# Designing a minibinder against an archaeal peptidase A2 domain protein

The surface this binder covers is mostly β-strand, with exposed aromatic and aliphatic side chains bordered by charged ones. It belongs to a peptidase A2 domain-containing protein from a Candidatus Bathyarchaeota archaeon.

Target sequence: MKLPCYLDPSFVPPAPSIYAQIESGVLQGRGTAAFLVDTGASVTTIMDRDRDRLGIEWNRLDKTKRPLSGIGGTVDTRIIRDGILLFKTDTGGTVRERLQVHVAKHETARMDRHGRELVLQLPSLLGRDIIERYRLIYDKSKNTVYLER

Starting binder, 78 residues: DEEIIEELFKLVIEYGKSEGEEREKIAKEILKILRKLKKEDEERFLKIAFRLERKMLDDKEGNDNLWDLLDFVEEVKS

Modelled complex:
């Protein structure tokens, strides 16, 4: 069973990415985001633009012990304790993965417009908490990327 | 390519609001357009599909319908 990924051409060079739907009791229904497949990330994280787009209310999220470090400075993080990610399979079905989804909030009040724009360009990350449940196949010679198990 | 993207965007939104026979008719039209694009130029098809997916991802109403578009695109790829 494969979870198809794609090479996102908005990155230079193109980067492995995957769509997922997000469900939780703190969300009003389901929302979709694109995640960068990032073996350098320990945990799956929804970034500022996707947090805003999905209507995730910061004050309803559980606090964490330690903020994640990010581009442009310190980022605060909280968690969706009851998160579910849904992925499409190569057979037309879906796979549900339960996890604590981290949610980032960069301090932007003291940033100029350029800095705020950079924060809004940060992709949400699919981390090793999901990736390690699968075998990651990334074959640039065949322009192919997917997760399988 | 913008004209095709806007046409497909509207069709996928309409598909999401439709039921029964109308829904099947709209699905067939979406697939017809996507299959024609792939047959003519696969690279152009992939670029159009990606741009449409991002347009839908970023649009409030489109985000609700993105999952259906992904199904259509995958069916055409297979």
């Amino acid at each position: 069973m494969k979870l198809p990924c794609y090479l996102d051409p908005s990155f230079v060079p193109p980067a492995p990415s995957i769509y997922a739907q997000i469900e939780s009791g703190v969300l009003q229904g389901r929302g979709t985001a694109a995640f960068l497949v990032d073996t350098g990330a320990s945990v799956t994280t929804i970034m500022d633009r996707d947090r805003d787009r999905l209507g995730i209310e910061w004050n309803r999220l559980d606090k964490t012990k330690r903020p994640l470090s990010g581009i442009g400075g310190t980022v605060d993080t909280r968690i969706i304790r009851d998160g579910i990610l849904l992925f499409k399979t190569d057979t037309g079905g879906t796979v549900r993965e339960r996890l604590q989804v981290h949610v980032a909030k960069h301090e932007t009040a003291r940033m100029d417009r350029h800095g705020r724009e950079l924060v809004l360009q940060l992709p949400s990350l699919l981390g090793r908490d999901i990736i390690e449940r699968y075998r990651l196949i990334y074959d640039k010679s065949k322009n192919t990327v997917y997760l399988e198990r | 390519d913008e004209e095709i993207i806007e046409e497909l965007f509207k069709l996928v939104i309409e598909y999401g609001k439709s039921e029964g026979e109308e829904r099947e008719k709209i699905a067939k039209e979406i697939l017809k357009i996507l299959r024609k694009l792939k047959k003519e130029d696969e690279e152009r098809f992939l670029k159009i599909a990606f741009r449409l997916e991002r347009k839908m991802l970023d649009d409030k109403e489109g985000n609700d319908n993105l999952w259906d578009l992904l199904d259509f695109v995958e069916e055409v790829k297979s």

The binder's third helix runs past the target's Tyr6, Asp8, Pro9 and Tyr19 toward Arg49 and Arg53. Its fourth helix covers the strands bearing the target's Tyr19, Thr32 and Lys88.

All structures and binding effects described here are computed, and none is measured. Each trial mutates the binder and is compared with the working design, the best so far. Mutations are carried forward only when the modelled interface improves.

## Trial 1: R54M

The binder's Arg54 hydrogen-bonds to the target's Tyr6 and forms a salt bridge with Asp8. With methionine in its place, the modelled interface is essentially unchanged, so arginine stays. Met54 packs against the target's Tyr19 instead. Either this offsets the lost polar contacts, or they contribute little, as is common for exposed salt bridges.

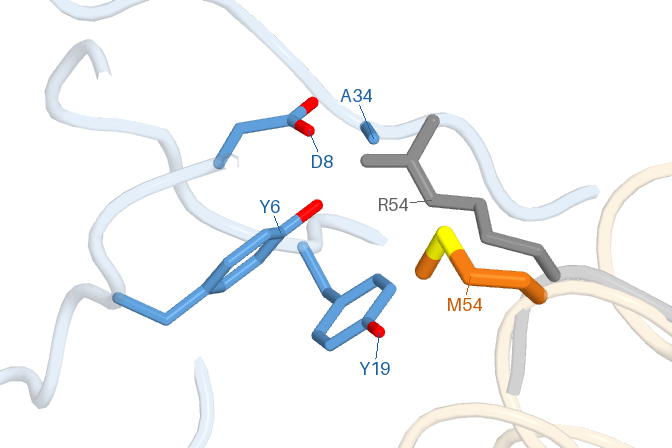
R54M near the target's Tyr6, Asp8 and Tyr19, with the old side chain gray, the new one orange and target residues blue. Only one of the repeated predictions is pictured each time, with dashes for its possible hydrogen bonds; some don't hold up in repeat predictions, and the text doesn't count them.

## Trial 2: F50Y, L57I, N63L, L66Y

The binder's Phe50 rests on the target's Tyr6, Asp8 and Pro9, Leu57 on Thr32 and Ala33, and Leu66 on Tyr19 and Thr32. Its Asn63 hydrogen-bonds to the backbone of that same threonine. When all four change, the modelled interface deteriorates sharply, and no reliable binding mode emerges. Leucine cannot make asparagine's hydrogen bond, and a tyrosine at 66 may be too bulky, but no mutation can be singled out.

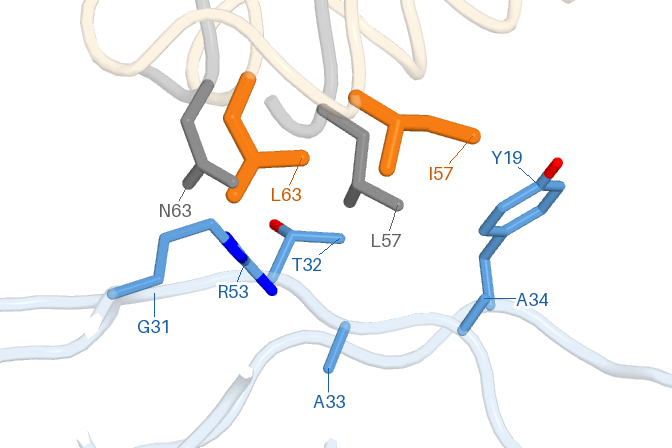
L57I and N63L beside the target's Tyr19, Thr32 and Ala33.

## Trial 3: E53H, D71W

The binder's Glu53 packs against and hydrogen-bonds to the target's Tyr19, while its Asp71 pairs with the target's Lys88. Replacing both acids makes the modelled interface deteriorate severely. His53 keeps only the packing, and Trp71 merely grazes the target's Thr91 and Gly92. The binder's Glu74 reaches Pro4, but its Arg54 loses the bond to Tyr6 and its Leu70 leaves Lys88. The lost polar contacts are a likely cause.

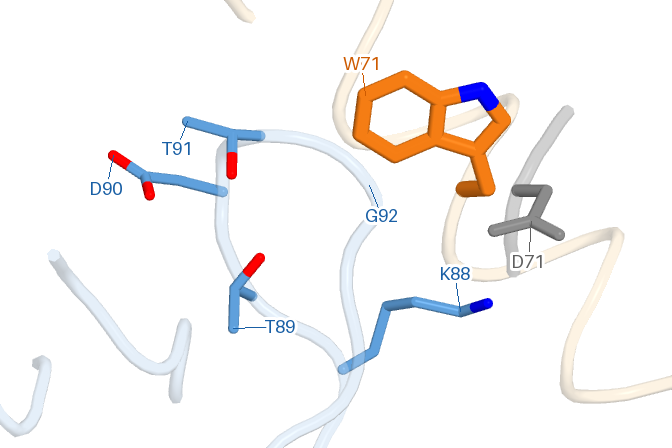
D71W with the target's Lys88, Thr91 and Gly92.

## Trial 4: F50Y, E53Y, D58N, W67F

The binder's Phe50 lies by the target's Pro9, Glu53 bonds to Tyr19, and Asp58 forms salt bridges with Arg49 and Arg53. Its Trp67 spreads across the target's Tyr19 to Gln21, Thr32, and Leu86 to Lys88. The modelled interface deteriorates greatly with this set. The binder cannot be placed with confidence, so there are no new contacts to explain why.

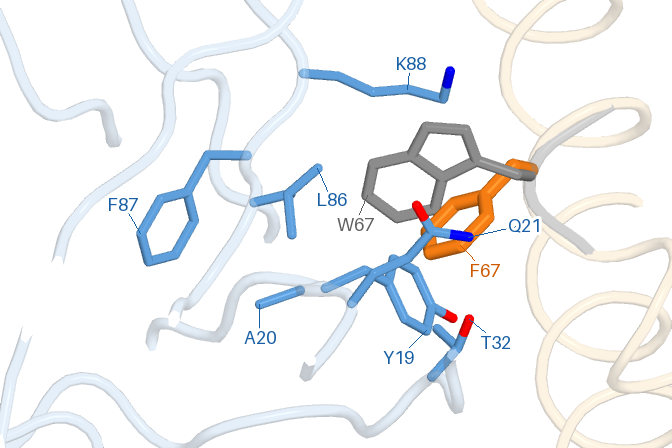
W67F, with the variant laid onto the earlier design's pose, among the target's Gln21, Leu86 and Lys88.

## Trial 5: L66Q, W67E

The binder's Leu66 and Trp67 both cover the target's Tyr19 and Thr32, and the tryptophan extends to Leu86 and Lys88. Making them polar causes the modelled interface to deteriorate drastically. Again the docking is uncertain. Burying an amide and a carboxylate against largely nonpolar surface probably costs too much in lost hydration.

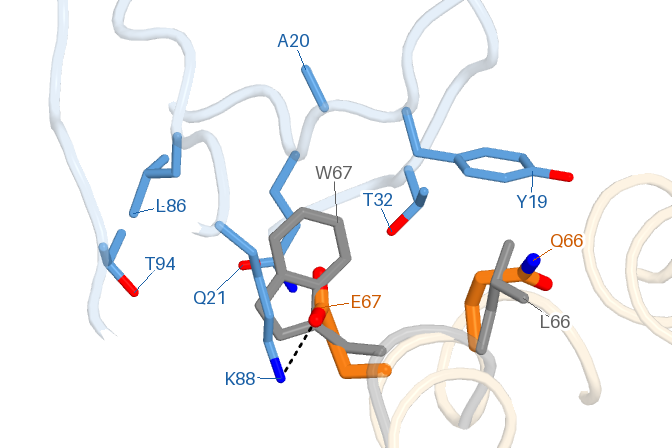
W67E and L66Q facing the target's Tyr19, Thr32, Leu86 and Lys88.

## Trial 6: E74M

The binder's Glu74, on the fourth helix, has no consistent contact with the target. With methionine here the modelled interface improves, and this becomes the working design. Met74 packs against the target's Lys88 and Asp90, although the binder's Phe50 slips off Asp8. A flexible nonpolar side chain can lie along lysine's hydrocarbon stem, and the mutation also removes a negative charge near an aspartate. Both plausibly help.

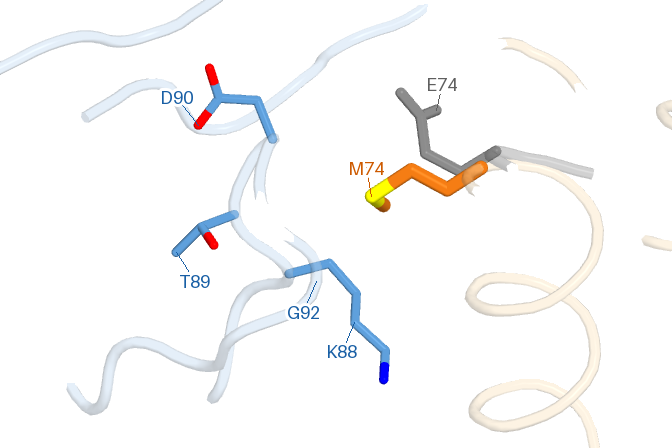
E74M next to the target's Lys88 and Asp90.

## Trial 7: R54Q, W67F

The binder's Arg54 still engages the target's Tyr6 and Asp8, and Trp67 covers Ala20, Gln21, Thr32 and Leu86 to Lys88. Together the mutations improve the modelled interface, and both are kept. Gln54 hydrogen-bonds to the target's Tyr19. Phe67 gives up Thr32 and gains Thr94, while the binder's Asn63 makes a backbone hydrogen bond with Thr32. The smaller ring may let the helix settle better, though the credit cannot be divided.

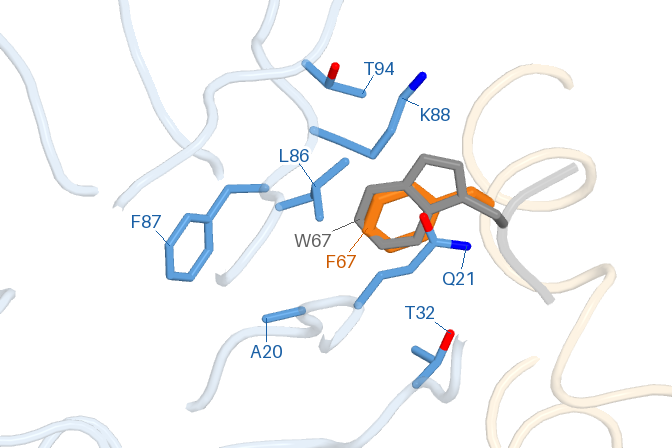
W67F among the target's Ala20, Gln21, Leu86, Lys88 and Thr94.

## Trial 8: V12T, F50Y, D58N, N65Y

The binder's Val12 and Asn65 make no lasting target contact. Its Phe50 touches the target's Tyr6 and Pro9, and Asp58 pairs with Arg49 and Arg53. The modelled interface improves, so all four mutations enter the working design.

Tyr50 keeps the ring packing and also touches and hydrogen-bonds to the target's Asp8, a plausible but unisolated source of the gain. Asn58 only brushes the arginines, Thr12 and Tyr65 stay out of contact, and Met74 now reaches the target's Thr89. With F50Y, D58N and W67F all accommodated, E53Y becomes the main suspect in trial 4, though the background differs.

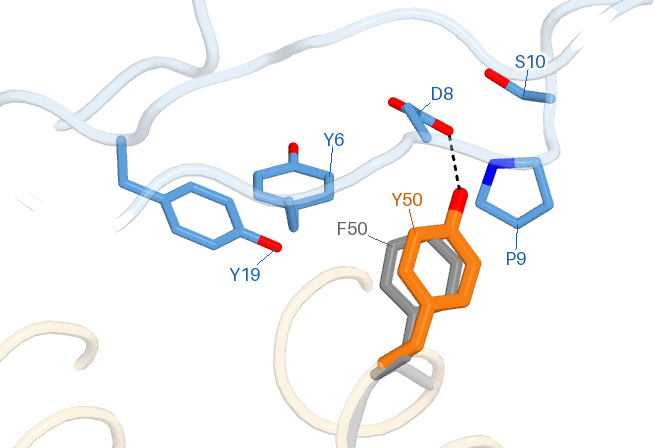
F50Y with the target's Tyr6, Asp8 and Pro9.

## Trial 9: N63V, L66R

The binder's Asn63 bonds to the backbone of the target's Thr32, and Leu66 rests on Tyr19. Here the modelled interface deteriorates steeply, leaving no dependable placement. Valine has no side-chain hydrogen-bonding group, and arginine brings bulk and charge to a nonpolar contact. As in trial 2, either position could be responsible.

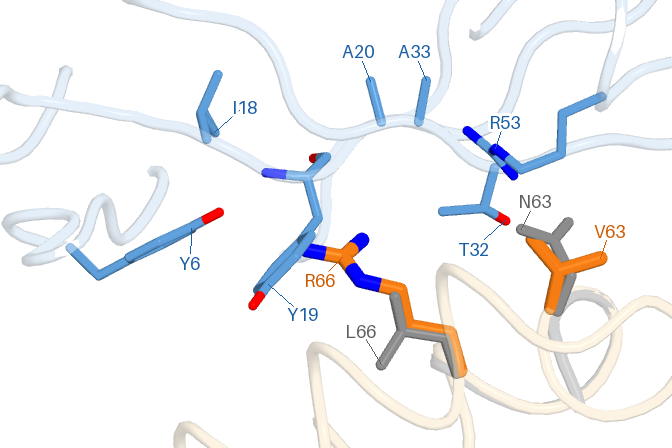
N63V and L66R, with the variant laid onto the earlier design's pose, near the target's Tyr19 and Thr32.

## Trial 10: E53G, F67W

The binder's Glu53 bonds to the target's Tyr19, and Phe67 sits among Ala20, Gln21, Leu86 to Lys88 and Thr94. The modelled interface deteriorates by a wide margin. Gly53 hardly reaches Tyr19 and Trp67 loses Thr94, although the binder's Asn58 gains a hydrogen bond to the target's Arg53. Since tryptophan served in earlier working designs, glycine is the likelier cause: it removes a contact and tends to destabilize helices.

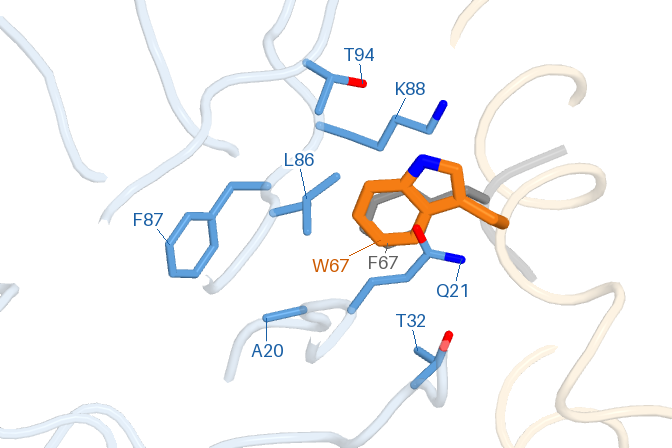
F67W beside the target's Gln21, Leu86, Lys88 and Thr94.

## Trial 11: K60M, D64E, L70Y, D71N

The binder's Lys60 lies in a loop without steady target contact, and Asp64 skims the target's Gln21 and Arg30. Its Leu70 packs on Tyr19 and Lys88, and Asp71 pairs with that lysine. These mutations make the modelled interface deteriorate heavily.

Met60 and Glu64 touch little or nothing, Tyr70 keeps leucine's partners, and Asn71 reduces the salt bridge to a hydrogen bond. Elsewhere the binder gains contacts with the target's Arg53 and Pro4 but loses packing on Tyr6, Thr89 and Thr94. The larger ring may displace the binder, compounding the lost charge pair.

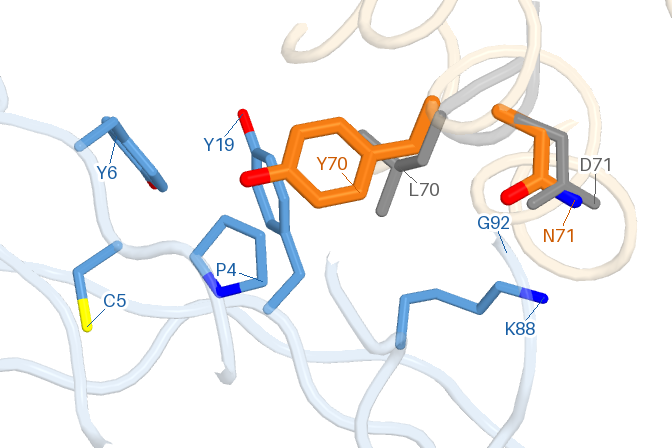
L70Y and D71N with the target's Tyr19 and Lys88.

## Trial 12: Q54M, D71Y

The binder's Gln54 hydrogen-bonds to the target's Tyr19, and Asp71 bridges to Lys88. With this pair of mutations, the modelled interface deteriorates. Met54 packs on Tyr19, Tyr71 scarcely meets Lys88 or Gly92, and the binder's Leu70 loses Lys88. Methionine was tolerated in trial 1, so suspicion falls more on the broken salt bridge.

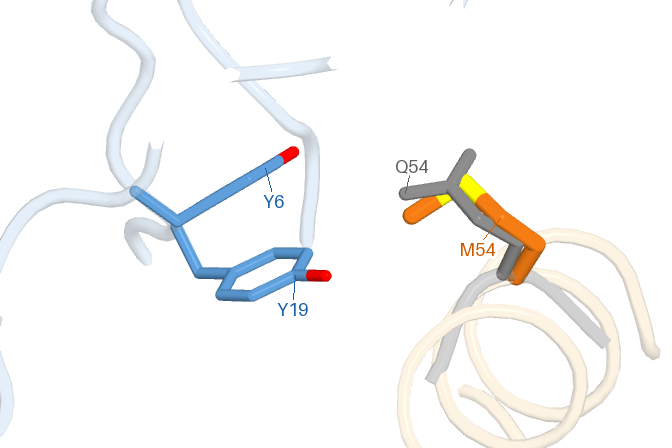
Q54M near the target's Tyr6 and Tyr19.

## Trial 13: L57Q, L66T

The binder's Leu57 covers the target's Tyr19, Thr32 and Ala33 and has a backbone hydrogen bond with Arg53, while Leu66 also touches Tyr19. The modelled interface deteriorates when both become polar. Gln57 adds a hydrogen bond to the target's Arg53 but leaves Thr32 and Ala33, and Thr66 trades Tyr19 for Thr32. The new bond apparently cannot repay the lost nonpolar packing.

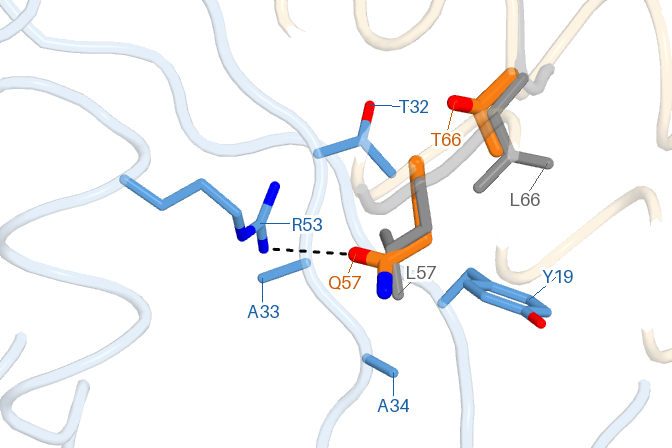
L57Q and L66T by the target's Tyr19, Thr32, Ala33 and Arg53.

## Trial 14: E53D, M74E

The binder's Glu53 bonds to the target's Tyr19, and Met74 lies along Lys88, Thr89 and Asp90. The result is a modelled interface that deteriorates. Asp53, one carbon shorter, still touches Tyr19 but loses the hydrogen bond. Glu74 touches only the like-charged Asp90. Reversing the gain of trial 6 probably explains at least part of the decline.

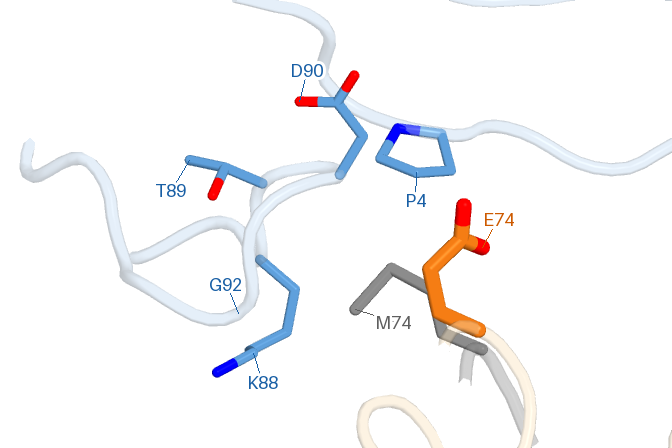
M74E alongside the target's Lys88, Thr89 and Asp90.

## Trial 15: Y50K

The binder's Tyr50 packs on the target's Tyr6, Asp8 and Pro9 and hydrogen-bonds to the aspartate. Lysine alone makes the modelled interface deteriorate sharply. Lys50 holds no stable contact, although it could in principle pair with Asp8. This site seems to need a flat ring, which both phenylalanine and tyrosine supply.

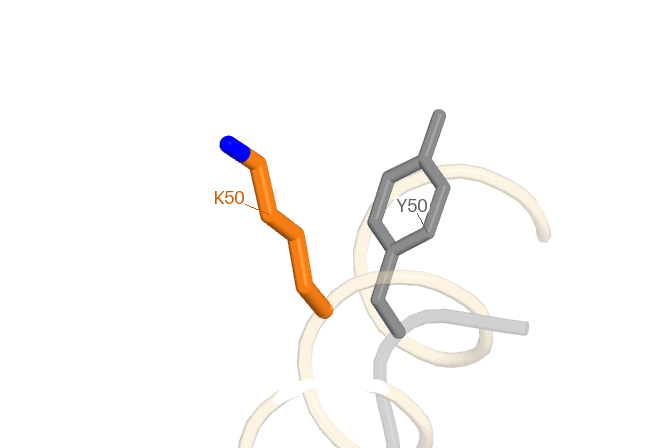
Y50K, with the old binder laid onto the new pose and no target residue close enough to draw.

## Trial 16: E53L, Q54F, L57I, L66G

All four original binder residues meet the target's Tyr19, Glu53 and Gln54 through hydrogen bonds and the leucines through packing. The modelled interface deteriorates greatly. Leu53 retains only packing, Ile57 keeps leucine's contacts, and Phe54 and Gly66 hardly touch the target. The binder also loses its bond to Asp8 and its packing on Thr89 and Thr94. Stripping Tyr19 of its polar partners and some of its cover probably loosens the whole fit.

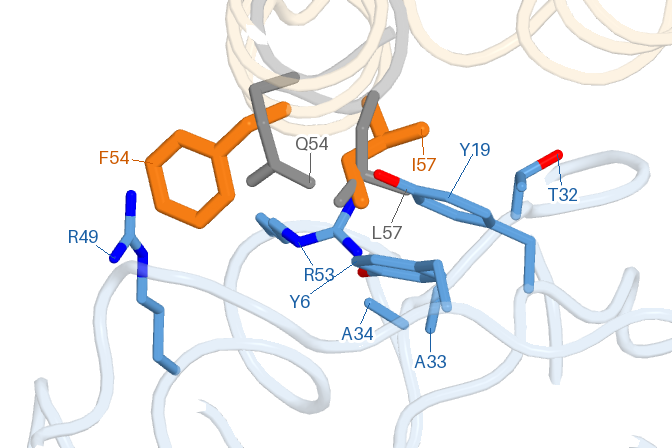
L57I and Q54F near the target's Tyr19, Thr32, Ala33 and Arg49.

## Trial 17: L57Y

The binder's Leu57 sits against the target's Tyr19, Thr32 and Ala33, with a backbone bond to Arg53. With tyrosine, the modelled interface deteriorates severely. Tyr57 keeps these contacts, adds packing on the target's Ala34 and Arg53, and hydrogen-bonds to its Asp50 and Arg53. However, the binder's Glu53 loses its bond to Tyr19. The ring may wedge the helix out of position, so extra contacts need not mean a better fit.

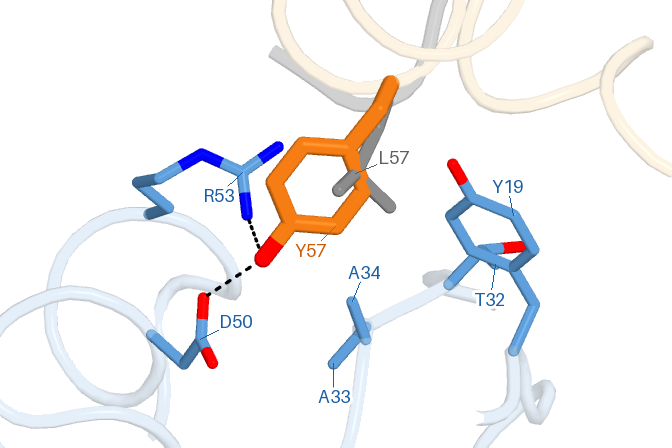
L57Y among the target's Tyr19, Ala34, Asp50 and Arg53.

## What the predictions favor

The best design is that of trial 8, carrying V12T, F50Y, R54Q, D58N, N65Y, W67F and E74M. Its modelled interface is confidently placed and improves greatly on the start.

Final binder: DEEIIEELFKLTIEYGKSEGEEREKIAKEILKILRKLKKEDEERFLKIAYRLEQKMLNDKEGNDYLFDLLDFVMEVKS

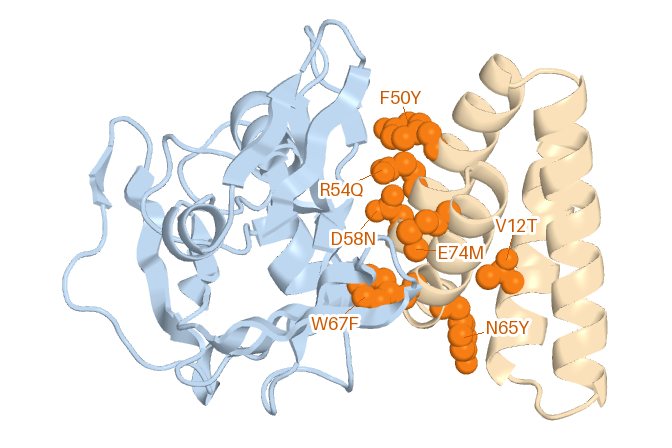
The final complex, with the target pale blue, the binder pale orange and side chains that differ from the start as orange spheres.

The predictions favor a binder built around the target's Tyr19, with Glu53 and Gln54 hydrogen-bonding to it and leucines at 57, 66 and 70 packing against it. Binder position 54 looks somewhat flexible, whereas every variant lacking Glu53 fares worse. The binder's Asn63 secures the backbone of the target's Thr32.

At one end, binder position 50 wants an aromatic ring on the target's Tyr6 and Pro9, with tyrosine also bonding to Asp8. At the other, the target's Lys88 is best served by an aromatic at 67, a salt bridge from Asp71 and nonpolar packing from Met74. The starting salt bridges from binder positions 54 and 58 appear dispensable.

The predictions argue against lysine at 50, tyrosine at 57 and glutamate at 74. Evidence from combined mutations, which is less direct, also discourages polar residues at 57, 66 or 67, glycine in the contacting helices, and giving up the polar contacts of Glu53, Asn63 or Asp71.